# A nanobody interface with the RNA polymerase omega subunit

The target is the DNA-directed RNA polymerase subunit omega from Clostridia: MMIEPPIDELTAKAGKNKYVLSILASKRAKEIETMRRNELVTADKKAISLALEEIHEGKIAPSDLND

The starting nanobody, numbered sequentially along its chain, is: EVQLVESGGGLVQPGGSLRLSCVGSGRISSLLFTGWYRQAPGQEPEFLARIYKGGIIDYADSVKGRFTISRDLAKSTVYLQMDYLKPEDTAVYYCNAFSIRTGREAWGQGTQVTVSS

Structure prediction before any mutation:
């Protein structure tokens, strides 16, 4: 059973900005839903949960919104 | 807008190796990730590997240990080294990238890999 990362840890990964956290998570989750058939093999998880895990693991960062 | 072009496909015998390249028309360093998928006839596309902007790498379990993703940011190029190839690896291989800033994906045209005697 996978538990969602704590909101305080997620917010810290988003530069202490819950709005940035929401933007990162929603943009990635939308992309995961597009690619669902290739990456959601046995996972009974929502795309938003996977996106939040990526943020928690440092794969996605606020700087990725800038070029 | 980033355009992606794959190369390096071809015919190889079982047990052989190939190295695929994916050249981006723009800076791939600004993209959240670049990665590889493949599609055999009549099959859904299969995720193979992804390298994130910060260097973290994901592999599909089916290819872990045989395939290696890497990149050369100065050349705007991502590579897929494929070792110990099997007939079931026969497919069209596609390079893919995603920009979280714009929300847009890019796909290459694909390169054919055929593993046969």
């Amino acid at each position: 059973m996978m538990i969602e990362p704590p909101i305080d840890e997620l917010t810290a990964k988003a530069g202490k900005n819950k709005y940035v956290l929401s933007i990162l998570a929603s943009k990635r989750a939308k992309e995961i839903e597009t690619m669902r058939r290739n990456e959601l093999v046995t996972a009974d998880k929502k795309a938003i949960s996977l996106a939040l895990e990526e943020i928690h693991e440092g794969k996605i960062a606020p700087s990725d919104l800038n070029d | 807008e980033v355009q992606l072009v794959e190369s390096g496909g071809g015919l190889v015998q079982p047990g052989g190796s190939l190295r695929l390249s994916c050249v981006g028309s723009g800076r791939i360093s600004s993209l959240l990730f670049t990665g590889w998928y493949r599609q055999a006839p009549g099959q859904e596309p299969e995720f193979l590997a992804r390298i994130y902007k910060g260097g973290i790498i994901d592999y599909a379990d089916s290819v872990k240990g045989r395939f290696t993703i890497s990149r050369d940011l100065a050349k705007s190029t991502v590579y897929l080294q494929m070792d110990y190839l099997k007939p079931e690896d026969t497919a069209v291989y596609y390079c893919n990238a995603f920009s979280i800033r714009t929300g847009r994906e890019a796909w290459g045209q694909g390169t054919q890999v055929t593993v046969s005697s």

All structures and effects described here come from computation, not from experiment.

## The loops around the target's Asp64

The first step changes lysine 53 to aspartate and isoleucine 56 to leucine, both in the binder's CDR2. The predicted effect is strongly negative. In the starting design, Lys53 forms a salt bridge with the target's Asp64, and Ile56 rests against the target's Lys59. The variant cannot be placed reliably on the target. Replacing a salt bridge with two facing carboxylates is a plausible cause, although the leucine may also contribute.

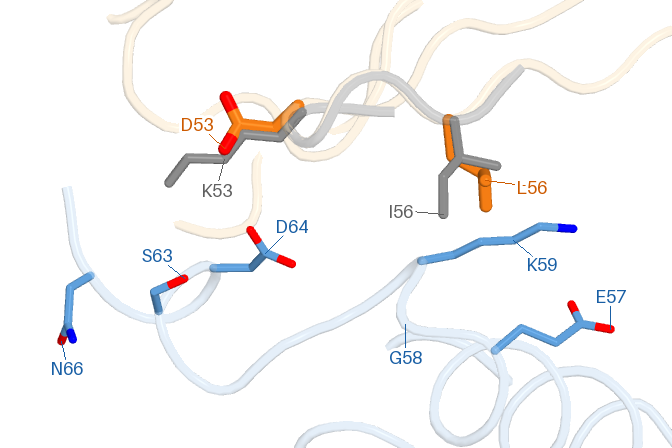
Lysine 53 to aspartate and isoleucine 56 to leucine, overlaid on the earlier pose near the target's Lys59 and Asp64, with old side chains gray, new ones orange and target residues blue. Dashes in these pictures mark polar contacts in a single prediction; the text counts only contacts that most of the models share.

The next step changes serine 30 to arginine in CDR1 and isoleucine 100 to leucine in CDR3. The pair is predicted to be beneficial and becomes the running best. Arg30 lies against the target's Asp67, as the serine did, now offering a complementary charge. Leu100 keeps the backbone hydrogen bond to the target's Lys27 and the contact with Asp64, while trading Leu24 for Arg28 and Leu65. Branching farther from the backbone may suit this site, but the two changes share the credit.

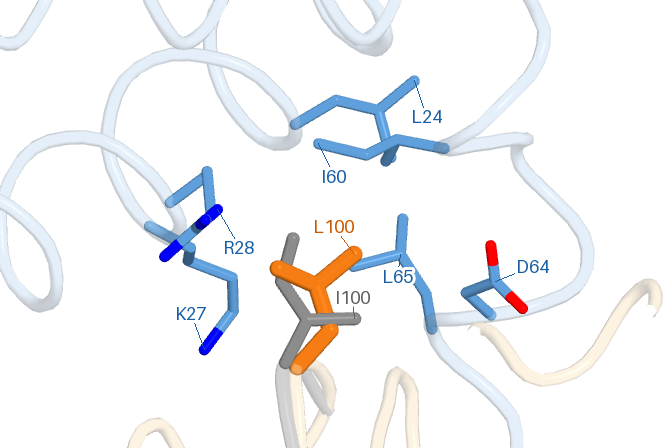
Isoleucine 100 to leucine, among the target's Leu24, Lys27, Arg28, Asp64 and Leu65.

## CDR1 and CDR2 near the target's Arg28 and Lys59

Phenylalanine 33 to tyrosine in CDR1, combined with glycine 54 to serine in CDR2, is expected to hurt badly. Phe33 sits against the target's Arg28, whereas Tyr33 only grazes Arg28 and Arg36. Ser54 brushes the target's Gly58 and Lys59, where the glycine had no lasting contact. The binder's Phe98 gains the target's Met35, but Arg30 loses Asp67 and Tyr52 no longer lies against Glu54, suggesting that the whole binder shifts.

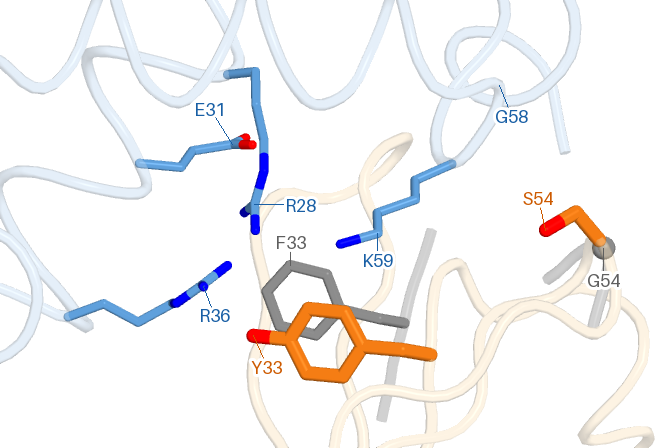
Phenylalanine 33 to tyrosine and glycine 54 to serine, with the target's Arg28, Glu31, Arg36, Gly58 and Lys59.

With phenylalanine 33 to tyrosine alone, the modelled interface again deteriorates sharply. The ring's contact with the target's Arg28 gives way to an uncertain binding arrangement. The only addition is a hydroxyl group, which usually needs a hydrogen-bond partner when buried and may be poorly accommodated in these surroundings.

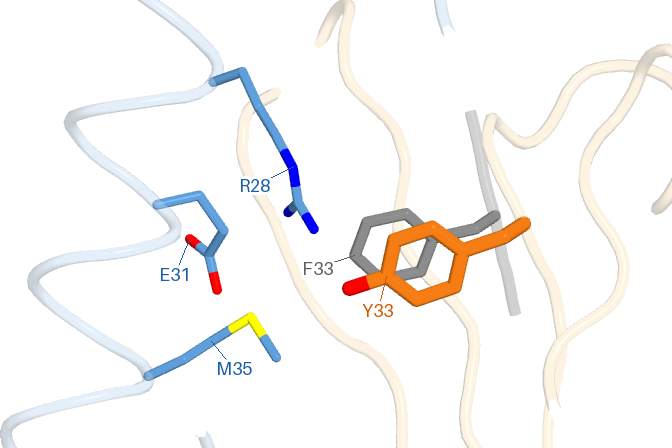
Phenylalanine 33 to tyrosine, beside the target's Arg28, Glu31 and Met35.

Changing lysine 53 to serine together with glycine 54 to serine is predicted to be neutral, so the running best stands. Ser53 replaces the salt bridge to the target's Asp64 with a hydrogen bond. Ser54 lightly touches the target's Gly58 and Lys59, and the binder's Ile56 gains contact with Gly58. These small gains may offset the lost charge pair.

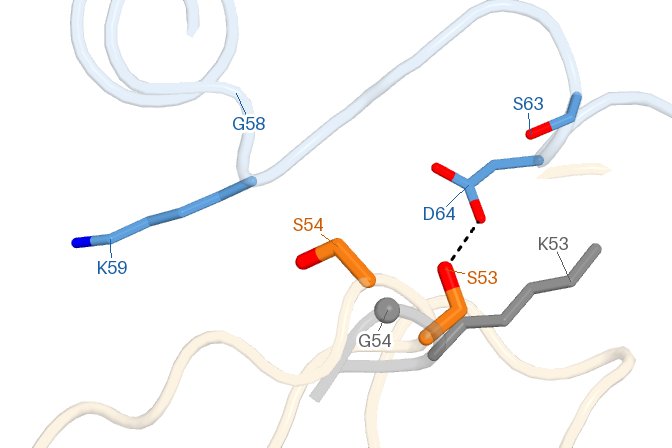
Lysine 53 to serine and glycine 54 to serine, near the target's Gly58, Lys59 and Asp64.

Lysine 53 to serine on its own leaves the binder far less likely to bind, by the model. The salt bridge with the target's Asp64 is given up, and no dependable pose emerges. Comparison with the previous step suggests that Ser54 compensates for the missing lysine in this background, though its faint contacts hardly explain how.

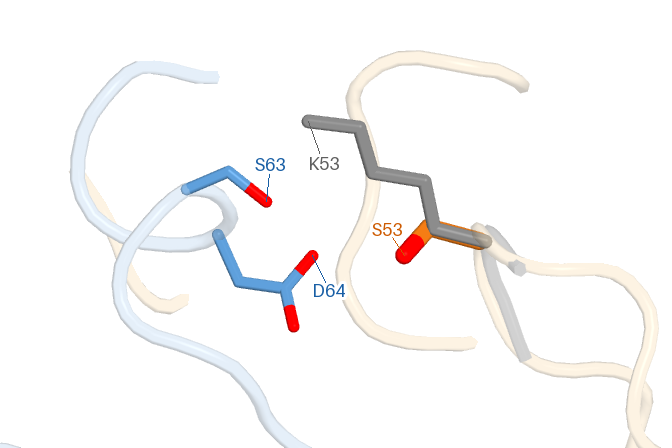
Lysine 53 to serine, overlaid on the earlier pose beside the target's Ser63 and Asp64.

The following step joins phenylalanine 33 to tyrosine with lysine 53 to serine, and the predicted effect is heavily negative. The binder's contacts with the target's Arg28 and Asp64 are altered at once, and its placement becomes unclear. Each change is unfavorable singly in this running best, and neither rescues the other.

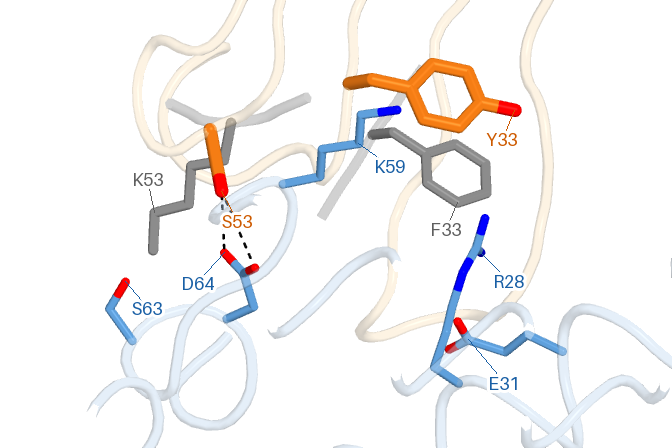
Phenylalanine 33 to tyrosine and lysine 53 to serine, with the target's Arg28, Glu31 and Asp64.

Tyrosine 52 to methionine, in CDR2, is predicted to be highly deleterious. Tyr52 hydrogen-bonds to the target's Glu54 and lies against both Glu54 and Lys59, while the methionine variant finds no settled position. A flexible thioether offers neither a hydrogen-bond donor nor a flat ring, and either loss could matter.

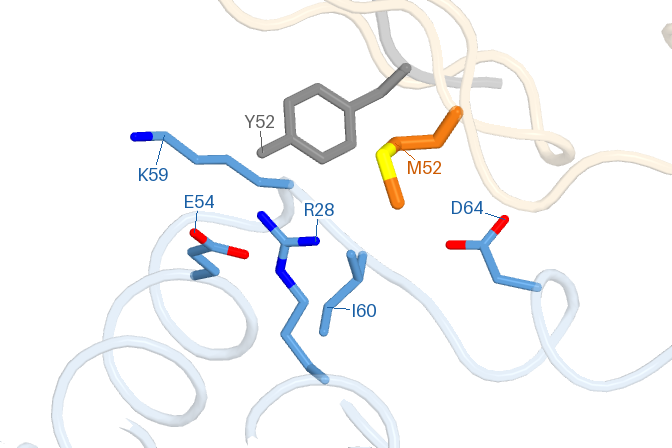
Tyrosine 52 to methionine, near the target's Arg28, Glu54 and Lys59.

## CDR3 between the target's helix and tail

With phenylalanine 98 to aspartate in CDR3, the modelled interface deteriorates greatly. Phe98 covers the target's Arg28 and Glu31, both in a helix, and without it the model gives no trustworthy pose. Aspartate might in principle pair with the arginine, but it removes a broad nonpolar surface and probably brings negative charge close to Glu31.

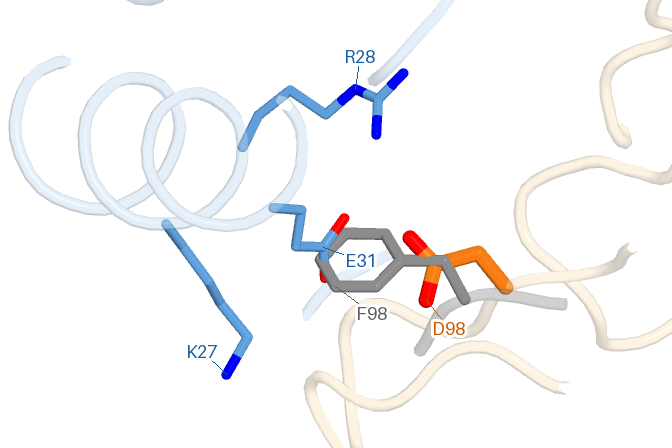
Phenylalanine 98 to aspartate, facing the target's Lys27, Arg28 and Glu31.

Arginine 101 to leucine, also in CDR3, is expected to hurt considerably. Arg101 runs along the target's Leu65, Asn66 and Asp67, forms a salt bridge with Asp67, and makes a backbone hydrogen bond to Lys27. Leu101 retains only the nonpolar contact with Leu65 and Asp67, and the binder's Glu105 also stops resting against the target's Glu31. The target's acidic tail seems to prefer a longer, positive side chain.

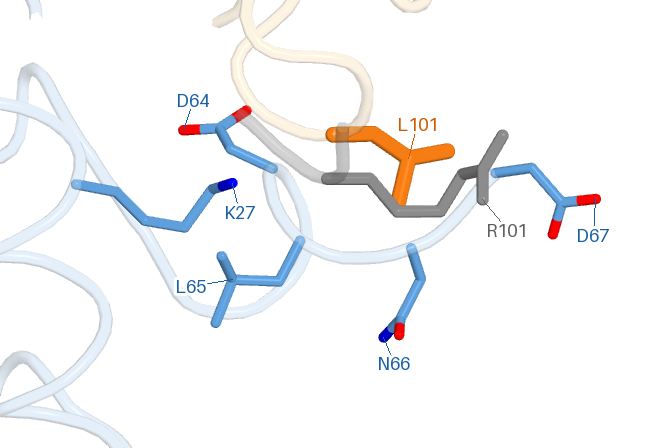
Arginine 101 to leucine, with the target's Lys27, Leu65, Asn66 and Asp67.

Changing leucine 31 to isoleucine in CDR1 and arginine 101 to tryptophan makes binding much less likely, by the model. The binder's Leu31 only skims the target's Asp67, whereas Arg101 is closely engaged with it. The variant has no reliable pose. Replacing the flexible cation with a rigid, neutral ring is the likelier cause, given the previous step, but the changes are not separated.

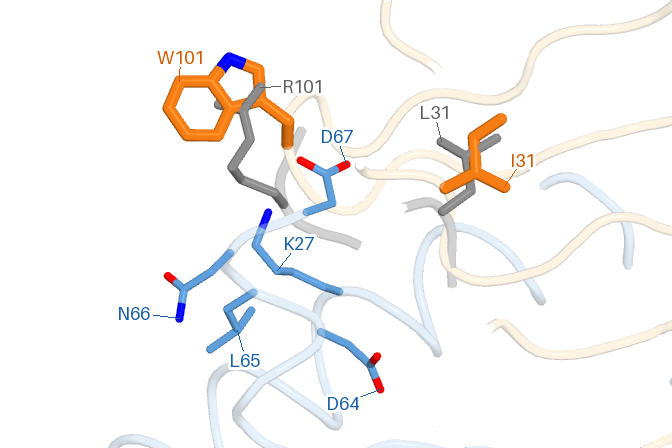
Leucine 31 to isoleucine and arginine 101 to tryptophan, overlaid on the earlier pose near the target's Lys27, Leu65 and Asp67.

## The target's Glu31 and Asp64

The next step changes phenylalanine 33 to tyrosine and, in CDR3, glutamate 105 to serine. The modelled interface improves, and both changes enter the running best. The binder's Glu105 lay against the target's Met35 and Glu31, close to a like charge, whereas Ser105 scarcely reaches Glu31. Tyr33 now leaves the target's Arg28 to lie against Glu31 and hydrogen-bond to it. In the framework, Tyr37 and Pro45 gain the target's Leu40, although Glu44 comes near the like-charged Glu39.

Tyrosine alone was unfavorable, so removing the neighboring carboxylate probably relieves repulsion and frees the target's Glu31 to accept the hydroxyl. Ser105 is not tested alone, so its independent value is unknown.

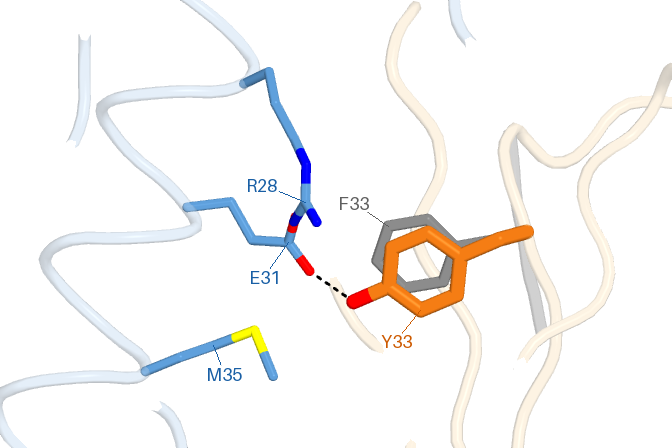
Phenylalanine 33 to tyrosine, with the target's Arg28, Glu31 and Met35.

Lysine 53 to serine, made in this new background, is predicted to be beneficial and is carried forward. Lys53 had a salt bridge with the target's Asp64 and a hydrogen bond to the backbone of Ser63, while Ser53 simply hydrogen-bonds to Asp64. The contacts do not explain the gain. Perhaps, with the interface rearranged around Tyr33 and Ser105, a short donor suffices and costs less to hold still than a lysine.

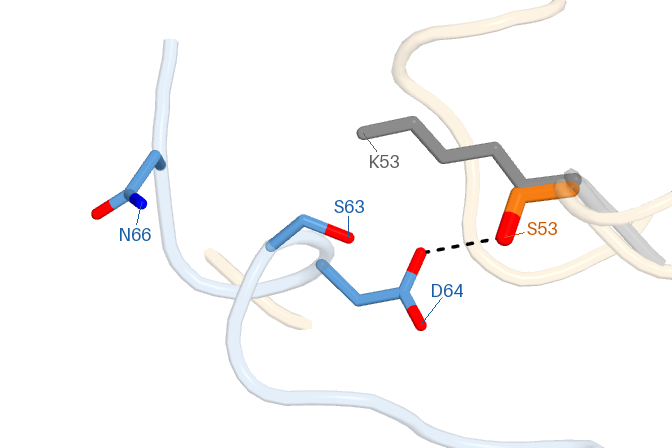
Lysine 53 to serine, beside the target's Ser63, Asp64 and Asn66.

## CDR3 and CDR2 along the target's Lys27, Glu54 and Leu65

For arginine 101 to glutamate, the predicted effect is strongly negative. Glu101 preserves the backbone hydrogen bonds to the target's Lys27 and Asp64 and still touches Leu65 and Asp67, but it loses Asn66 and sets its charge beside that of Asp67. Arg101 makes no salt bridge in this running best, yet reversing its charge appears costly at the acidic tail.

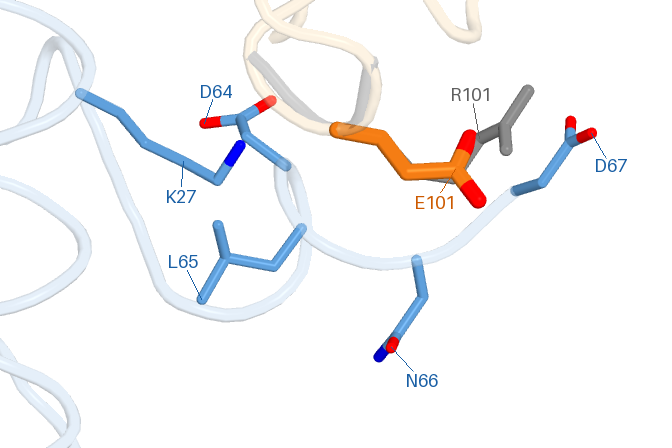
Arginine 101 to glutamate, with the target's Lys27, Asp64, Leu65, Asn66 and Asp67.

Returning leucine 100 to isoleucine and serine 105 to glutamate is predicted to be severely deleterious. Leu100 contacted the target's Lys27, Arg28, Asp64 and Leu65, and Ser105 left room around Glu31. With the original residues restored, the pose is uncertain. The variant again pairs Tyr33 with Glu105, a combination unfavorable every time it appears, so the isoleucine cannot be assigned the blame.

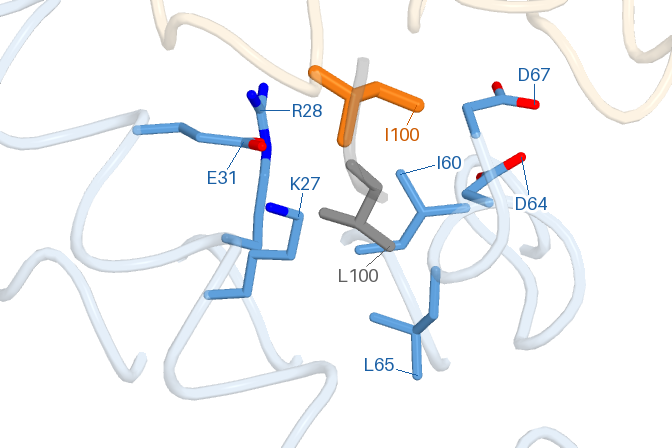
Leucine 100 to isoleucine, among the target's Lys27, Arg28, Asp64 and Leu65.

Leucine 100 to valine is expected to hurt, though not drastically. Val100 still meets the target's Lys27 and Asp64 but loses Arg28, Leu65 and the backbone hydrogen bond to Lys27. The neighboring Arg101 also loses its main-chain bond to the target's Asp64, while the framework's Glu44 comes into contact with the target's Glu39. The shorter, beta-branched side chain apparently underfills the space between helix and tail.

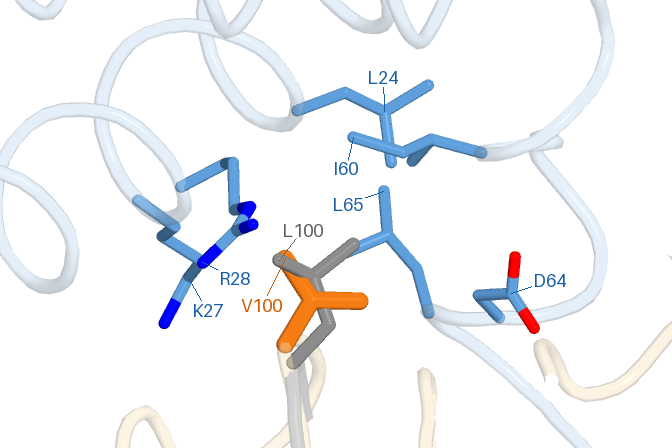
Leucine 100 to valine, with the target's Lys27, Arg28, Asp64 and Leu65.

When CDR2 takes tyrosine 52 to tryptophan and serine 53 to tyrosine, the modelled interface deteriorates markedly. The original side chains hydrogen-bond to the target's Glu54 and Asp64, respectively, and the variant cannot be positioned with confidence. Both replacements can donate hydrogen bonds, but their larger rings may crowd the loop or misplace the donors. Either could be responsible.

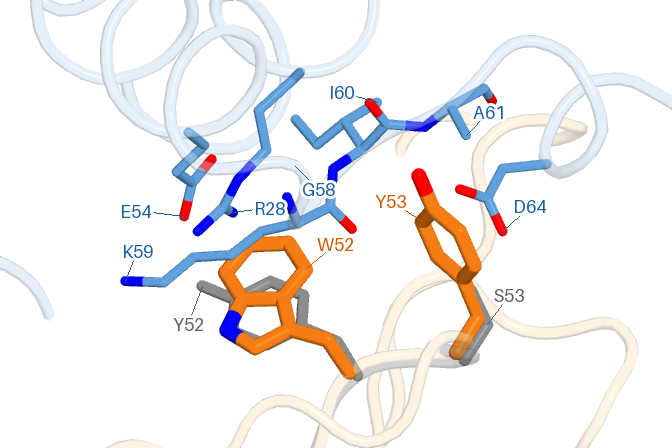
Tyrosine 52 to tryptophan and serine 53 to tyrosine, overlaid on the earlier pose near the target's Glu54, Lys59 and Asp64.

Phenylalanine 98 to asparagine leaves the binder far less likely to bind, by the model. Phe98 rests on the target's Glu31, whereas Asn98 only brushes Arg28, Glu31 and Met35. The binder's Leu32 gains the target's Arg28, but Tyr33 loses its hydrogen bond to Glu31, Tyr37 loses Met35, and Tyr52 no longer lies against Glu54. Since asparagine is neutral, the loss of the ring, which seems to brace its neighbors, may explain much of the aspartate result too.

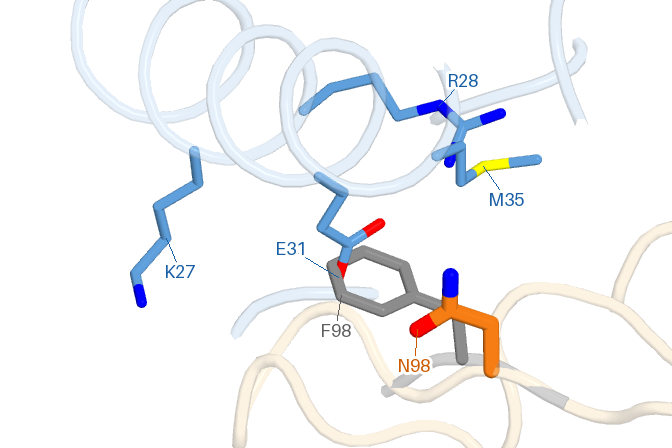
Phenylalanine 98 to asparagine, facing the target's Arg28, Glu31 and Met35.

## The interface as a whole

The best design overall carries Arg30, Tyr33, Ser53, Leu100 and Ser105. It is far more likely to bind than the starting nanobody, by the model, and its interface is predicted with moderate confidence.

Its sequence is: EVQLVESGGGLVQPGGSLRLSCVGSGRISRLLYTGWYRQAPGQEPEFLARIYSGGIIDYADSVKGRFTISRDLAKSTVYLQMDYLKPEDTAVYYCNAFSLRTGRSAWGQGTQVTVSS

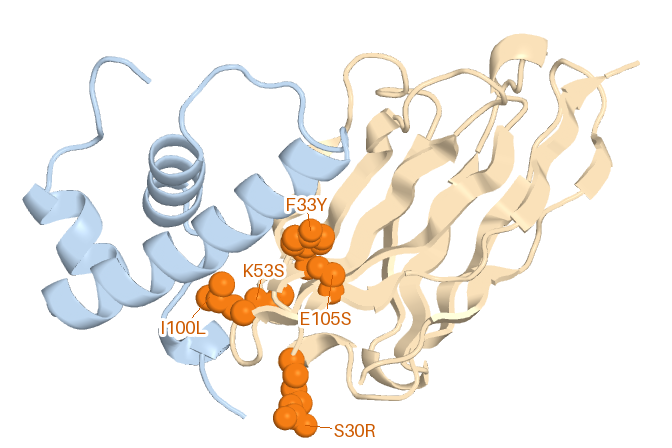
The final complex, with the target pale blue, the binder pale orange and the side chains that differ from the start as orange spheres.

Around the target's Glu31, the predictions favor an aromatic ring at binder position 98 and a tyrosine donor at 33, provided that position 105 holds the small, neutral serine. Between the target's Lys27 and Leu65, they favor leucine at 100, followed by arginine at 101 along the acidic tail. Arg30 also meets that tail, though its own contribution is unresolved.

In CDR2, the predictions favor tyrosine at 52 for the target's Glu54 and Lys59, and a hydrogen-bond donor at 53 for Asp64. Serine is preferred there once Tyr33 and Ser105 are present, and lysine is the safer choice without them. The framework's Tyr37, Pro45 and Trp107 add contact around the target's Leu40, but remain untested.

The predictions argue against binder carboxylates facing the target's Glu31, Asp64 or Asp67, small polar residues at 98, valine at 100, and neutral hydrophobic residues at 101. They also disfavor methionine at 52 and enlarging positions 52 and 53 together.